# Side-chain substitutions in a minibinder against a Marinobacter glycosyltransferase

The target surface covered by the starting binder consists mainly of an exposed β-strand, the largely nonpolar helix before it and the loops nearby. The target is a glycosyltransferase from an unclassified Marinobacter, and the sequence used may represent a single domain. The binder has 73 residues.

Target sequence: MGNSGRPARILHITFNMGIGGTEQVIRQIVLGLPRKDFSSQVLCIDGFVGDIGKQLSDENITVTALKRSPGFDWKLVCSIRKILRQSNVDVVHCHQYTPWVYGWLAAIGSGTKVVFTEHGRFHPDRYRYKAVLVNPLIAFTTDAVIAISNATKKAMQKYEFIPASRIKVIYNGIEPLERDESVSKTVRAELGIPADVTVLGTMARLDPVKIR

Starting binder sequence: SEEELKRPVAVVLMVEYDGEILYFHHMYTRAQLTDDKMIAIAAMTAQLLQEWAENPKADGKAFIRNFAKRALQ

Binder strand 1 pairs with the target strand through backbone hydrogen bonds running from T198 to L206. Binder strand 2 lies against target V187, L191 and I193, while helix 2 reaches from target N150 and Y171 to L206 and V209.

All structures are computed, and each change in binding reflects how a model rates the predicted interface, with nothing measured. Each variant is compared with the baseline, the best design up to that point.

## Helices 2 and 3

I64K ranks far lower than the starting design. In the baseline, I64 of binder helix 3 rests against target L206, as do binder Y17, L48, L49 and W52. With lysine there, the model cannot place the binder reliably. A charged group is costly to bury, and it probably disrupts this hydrophobic cluster or the binder fold that supports it.

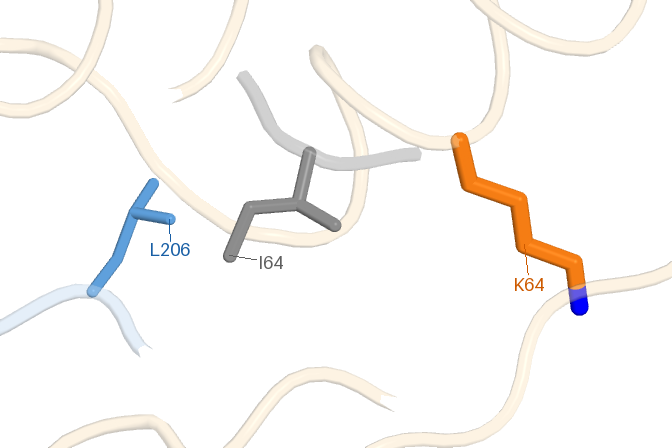
I64K near target L206, with the variant laid onto the earlier design's pose and, as in all close-ups, the old side chain gray, the new one orange and target residues blue. Here and below, any dashes link polar atoms that lie close in one sampled model; some don't hold up in repeat predictions, and the text doesn't count them.

M38L comes out behind in the prediction. The methionine, in binder helix 2, lies against target Y171, whereas the leucine variant has no well-defined binding arrangement. Both residues are nonpolar, so the difference may be one of shape: methionine is longer, unbranched and more adaptable.

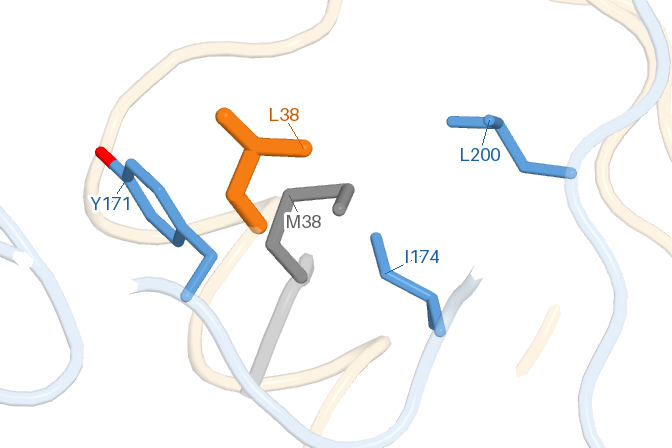
M38L with target Y171, I174 and L200.

A46N is predicted to be neutral and is not carried forward. The alanine, also in helix 2, has no consistent partner on the target, and the asparagine only grazes target Q28. Nearby, binder A42 gains contact with target G173 and I174, and binder M44 with target T202, while binder I41 loses target I174. These rearrangements appear to bring no net benefit.

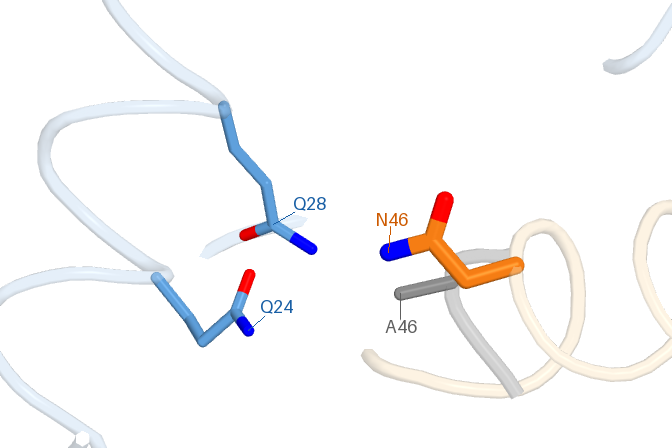
A46N with target Q24 and Q28.

## The binder's β-sheet

With V11W, predicted affinity falls sharply. V11 sits in binder strand 1, between residues that hydrogen-bond to the target strand, and makes only glancing contact with target I174 and L200. The tryptophan variant cannot be docked with confidence. Light contact need not mean spare room, and the large indole ring may crowd the strand pairing or the binder's own core.

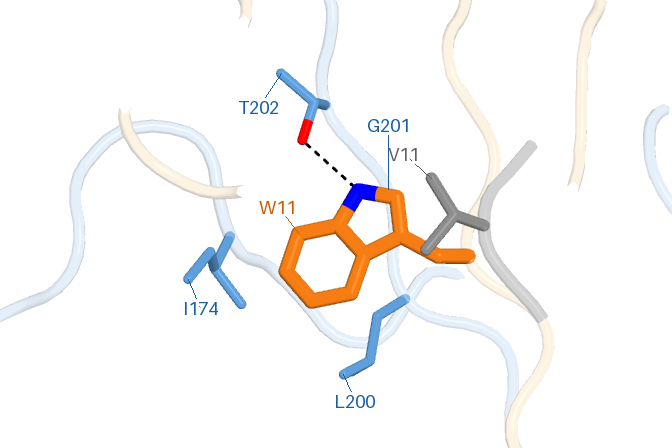
V11W with target I174, L200, G201 and T202.

E16T is predicted to be deleterious. At this position in strand 1, both residues form backbone hydrogen bonds with target A204 and L206 and lie against target R205. The losses occur elsewhere: binder I21 and T45 leave target M203, and binder P56 leaves target V209. Threonine generally suits a strand, but it lacks the reach and negative charge that may make glutamate the better neighbour for an arginine.

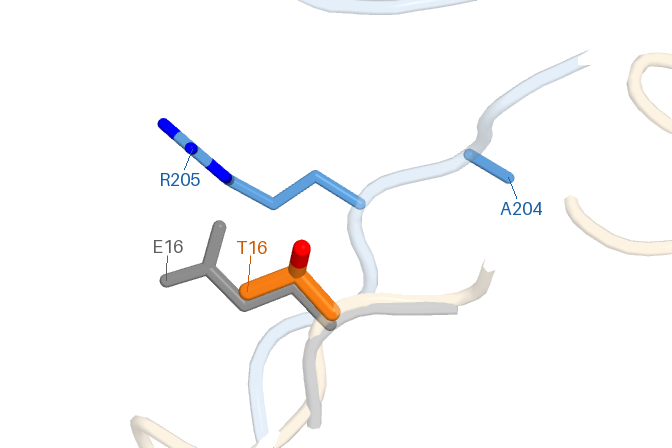
E16T with target A204 and R205, the old binder laid onto the new pose.

I21Q comes out far behind in the prediction. The isoleucine projects from binder strand 2 onto target M203, and no dependable complex emerges with glutamine. A β-branched, nonpolar residue suits both a strand and a methionine partner, and a flexible polar amide probably serves neither as well.

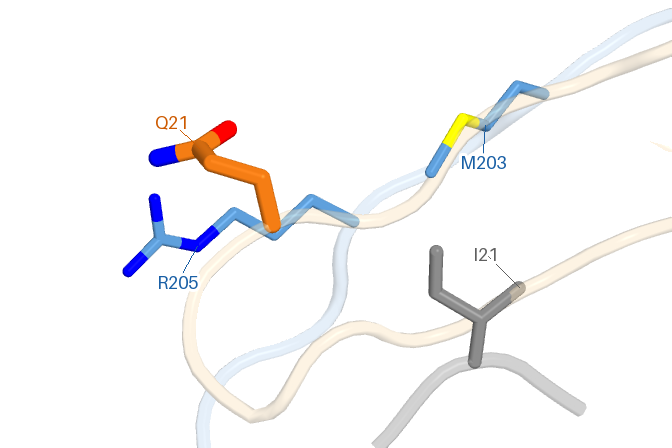
I21Q with target M203 and R205, the variant laid onto the earlier design's pose.

## The start of helix 2 and the end of strand 1

D35Y ranks far higher and becomes the baseline. The aspartate, in helix 2, touches target N150 and hydrogen-bonds to the backbone of target N150 and A151 and to target Y171. With tyrosine the pose shifts, and the side chain occupies a different site, formed by target I10, I29, L33, F38, V91 and H93. It also hydrogen-bonds to target H12 and H93. Tyrosine seems well matched to this pocket, offering a ring to the nonpolar walls and a hydroxyl to the histidines.

In the shifted pose, binder R30 forms a salt bridge with target D37, and binder D36 forms one with target K168 while touching target A144. Binder M38, I41 and L49 lose their contacts with target Y171, I174 and L206, respectively. The predicted gain may therefore reflect the whole rearrangement as well as the pocket.

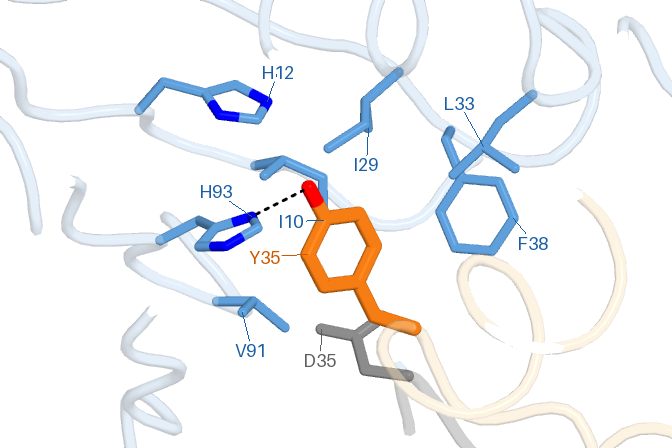
D35Y with target I10, H12, I29, L33, F38, V91 and H93, the old binder laid onto the new pose.

Y17K causes a large decrease in predicted affinity. Y17 ends binder strand 1 and covers target L206, D207 and P208. With lysine, the binder's position becomes uncertain. Although the acidic D207 might seem to invite a positive charge, the broad ring against leucine and proline is apparently worth more.

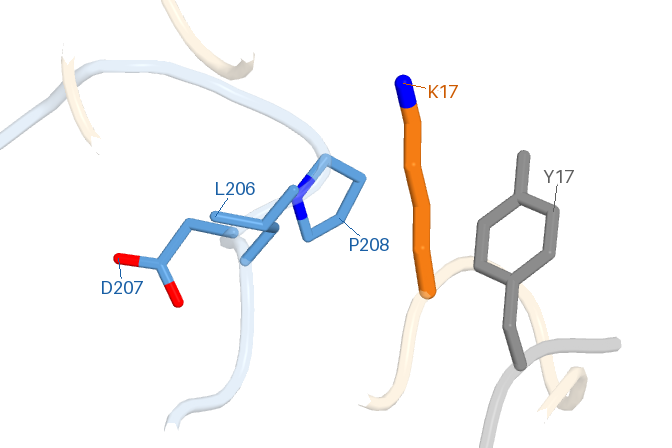
Y17K with target L206, D207 and P208.

Y35E is predicted to be strongly deleterious. It removes the ring from the pocket around target I29, F38 and V91, along with the hydroxyl that bonds to target H12 and H93, and the model finds no reliable placement. A carboxylate is probably a poor fit for such nonpolar surroundings. The starting aspartate is also acidic, but it sits at a different, more polar site.

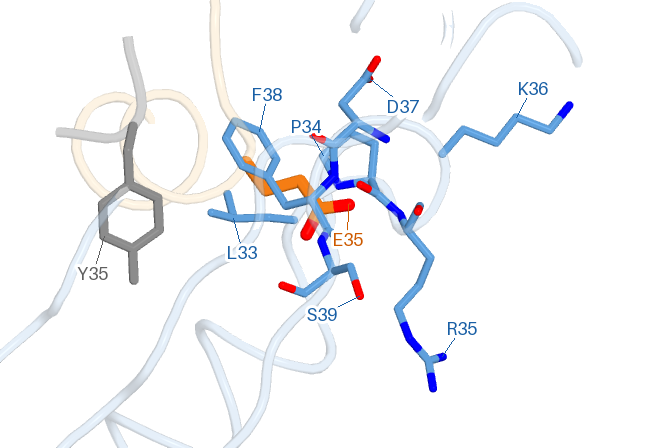
Y35E with target L33, P34, R35, K36, D37, F38 and S39, the variant laid onto the earlier design's pose.

## The interface margins

P8R leaves predicted affinity essentially unchanged, and the baseline keeps proline. Either residue, at the beginning of binder strand 1, lies against target V197. The aliphatic part of arginine can plausibly stand in for the proline ring, with its charge left in solvent.

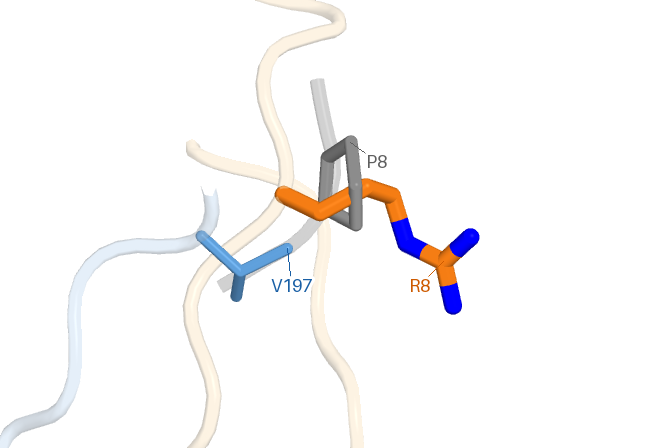
P8R with target V197.

K57Q ranks far lower. K57 lies in the binder loop after helix 2 and only brushes target V209, yet the glutamine variant yields no trustworthy complex. The contacts do not explain so large an effect.

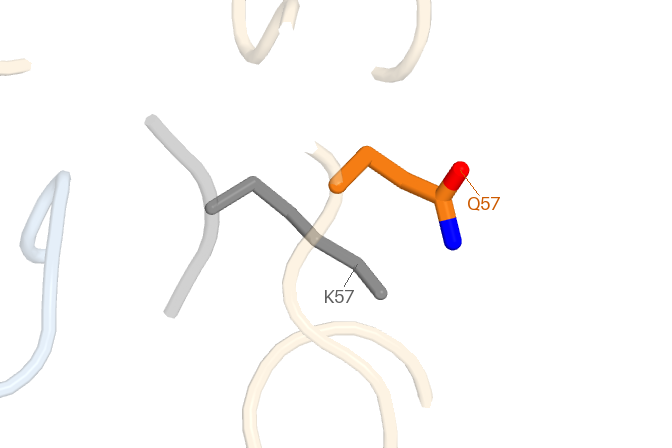
K57Q, with no target residue close enough to be drawn.

## Helix 2 and the loop that follows it

Predicted affinity rises with Q50R, which is carried forward into the baseline. Glutamine and arginine at this helix 2 position both contact target Y171. Arginine's longer chain and flat, charged guanidinium group may lie more favourably against the aromatic ring. Elsewhere, binder V12 and M14 gain contact with target V183, M14 also reaches target G201, and binder Y23 loses target E190. Some of the benefit may thus come from a closer fit along strand 1.

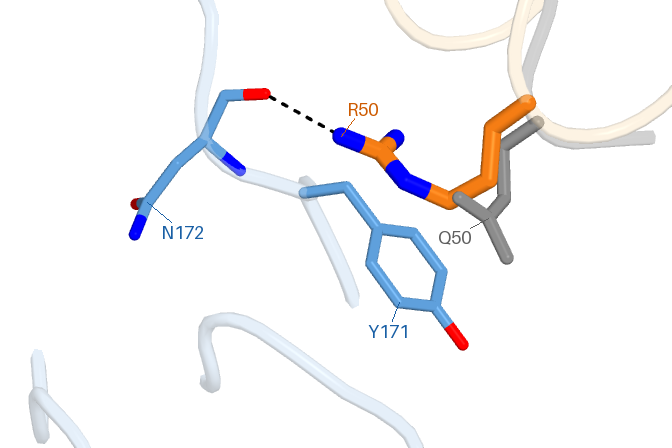
Q50R with target Y171 and N172.

I41T comes out behind in the prediction. In this baseline the isoleucine of helix 2 meets target L177, and threonine keeps that contact. However, binder V12 trades target V183 and V199 for V187, binder M14 loses target G201, and binder Y23 regains target E190. The smaller, more polar threonine probably complements leucine less well, and the fit of strand 1 appears to suffer with it.

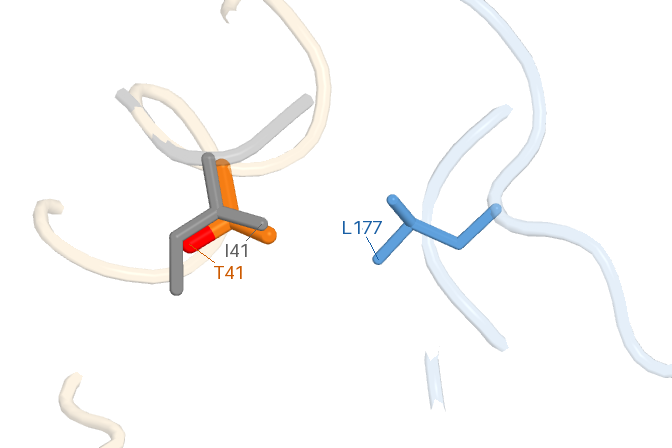
I41T with target L177.

Y35E, now made in the baseline carrying R50, causes a steep fall in predicted affinity. Here the tyrosine fills the same pocket, also touching target V115, and hydrogen-bonds to target H12 and H93. Glutamate again leaves the binding mode unresolved, suggesting that R50 cannot make up for losing the aromatic anchor.

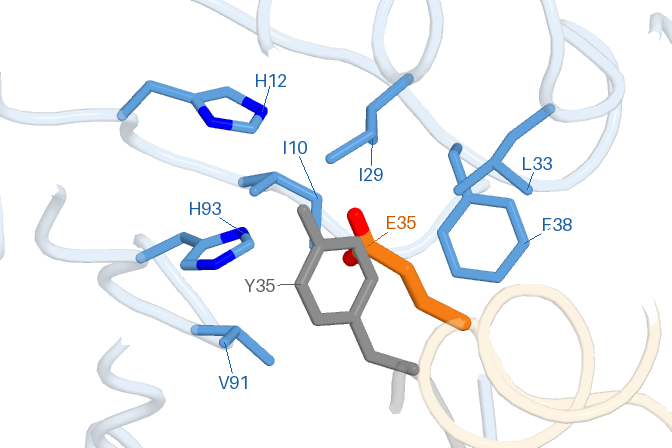
Y35E with target I10, H12, I29, L33, F38, V91 and H93, the variant laid onto the earlier design's pose.

K57Q in this same baseline ranks far lower. The lysine now has no persistent target contact, but the variant still cannot be positioned with confidence. An effect on the binder's own loop or overall charge is possible, though the contacts offer no explanation.

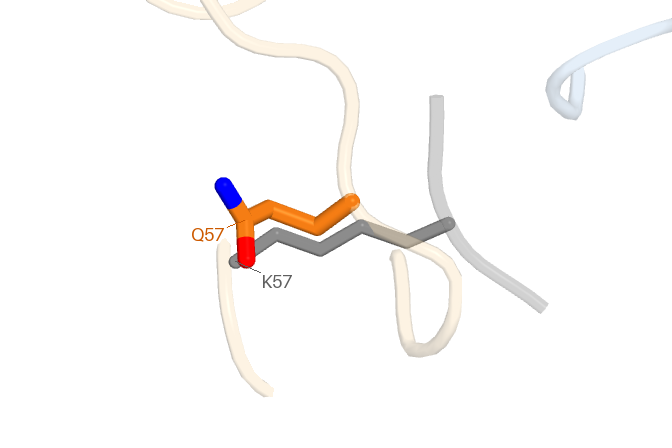
K57Q, with no target residue near enough to be shown.

## The resulting interface

The best design overall carries D35Y and Q50R. It ranks far higher than the starting design, and its interface is predicted with confidence.

Final binder sequence: SEEELKRPVAVVLMVEYDGEILYFHHMYTRAQLTYDKMIAIAAMTAQLLREWAENPKADGKAFIRNFAKRALQ

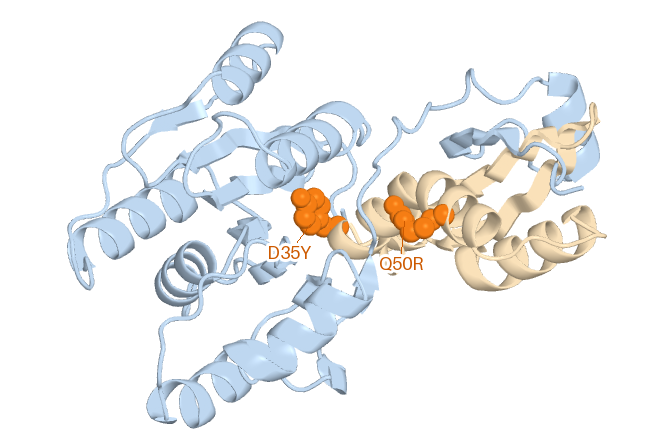
The whole final complex, with the target pale blue, the binder pale orange and the side chains that differ from the start as orange spheres.

The predictions favor a binder that pairs its backbone with the target strand from T198 to L206, through binder A10, V12, M14 and E16, and surrounds that pairing with nonpolar side chains. These include binder I21 against target M203, I41 against target L177, and Y17, L48, L49, W52 and I64 around target L206. The largest predicted gain comes from tyrosine at binder position 35, with its ring in the nonpolar pocket and its hydroxyl directed at target H12 and H93.

Charged residues are favored where they have suitable partners. Binder R50 lies against target Y171, and binder E16, R30 and D36 form salt bridges with target R205, D37 and K168, respectively. Binder positions 8 and 46 tolerate the substitutions tried, without predicted benefit.

The predictions disfavor lysine at binder position 17 or 64, glutamate at 35, glutamine at 21, threonine at 16 or 41, and tryptophan at 11. They also prefer methionine to leucine at 38, a comparison made only in the starting design, and lysine to glutamine at 57, despite its minimal contact with the target.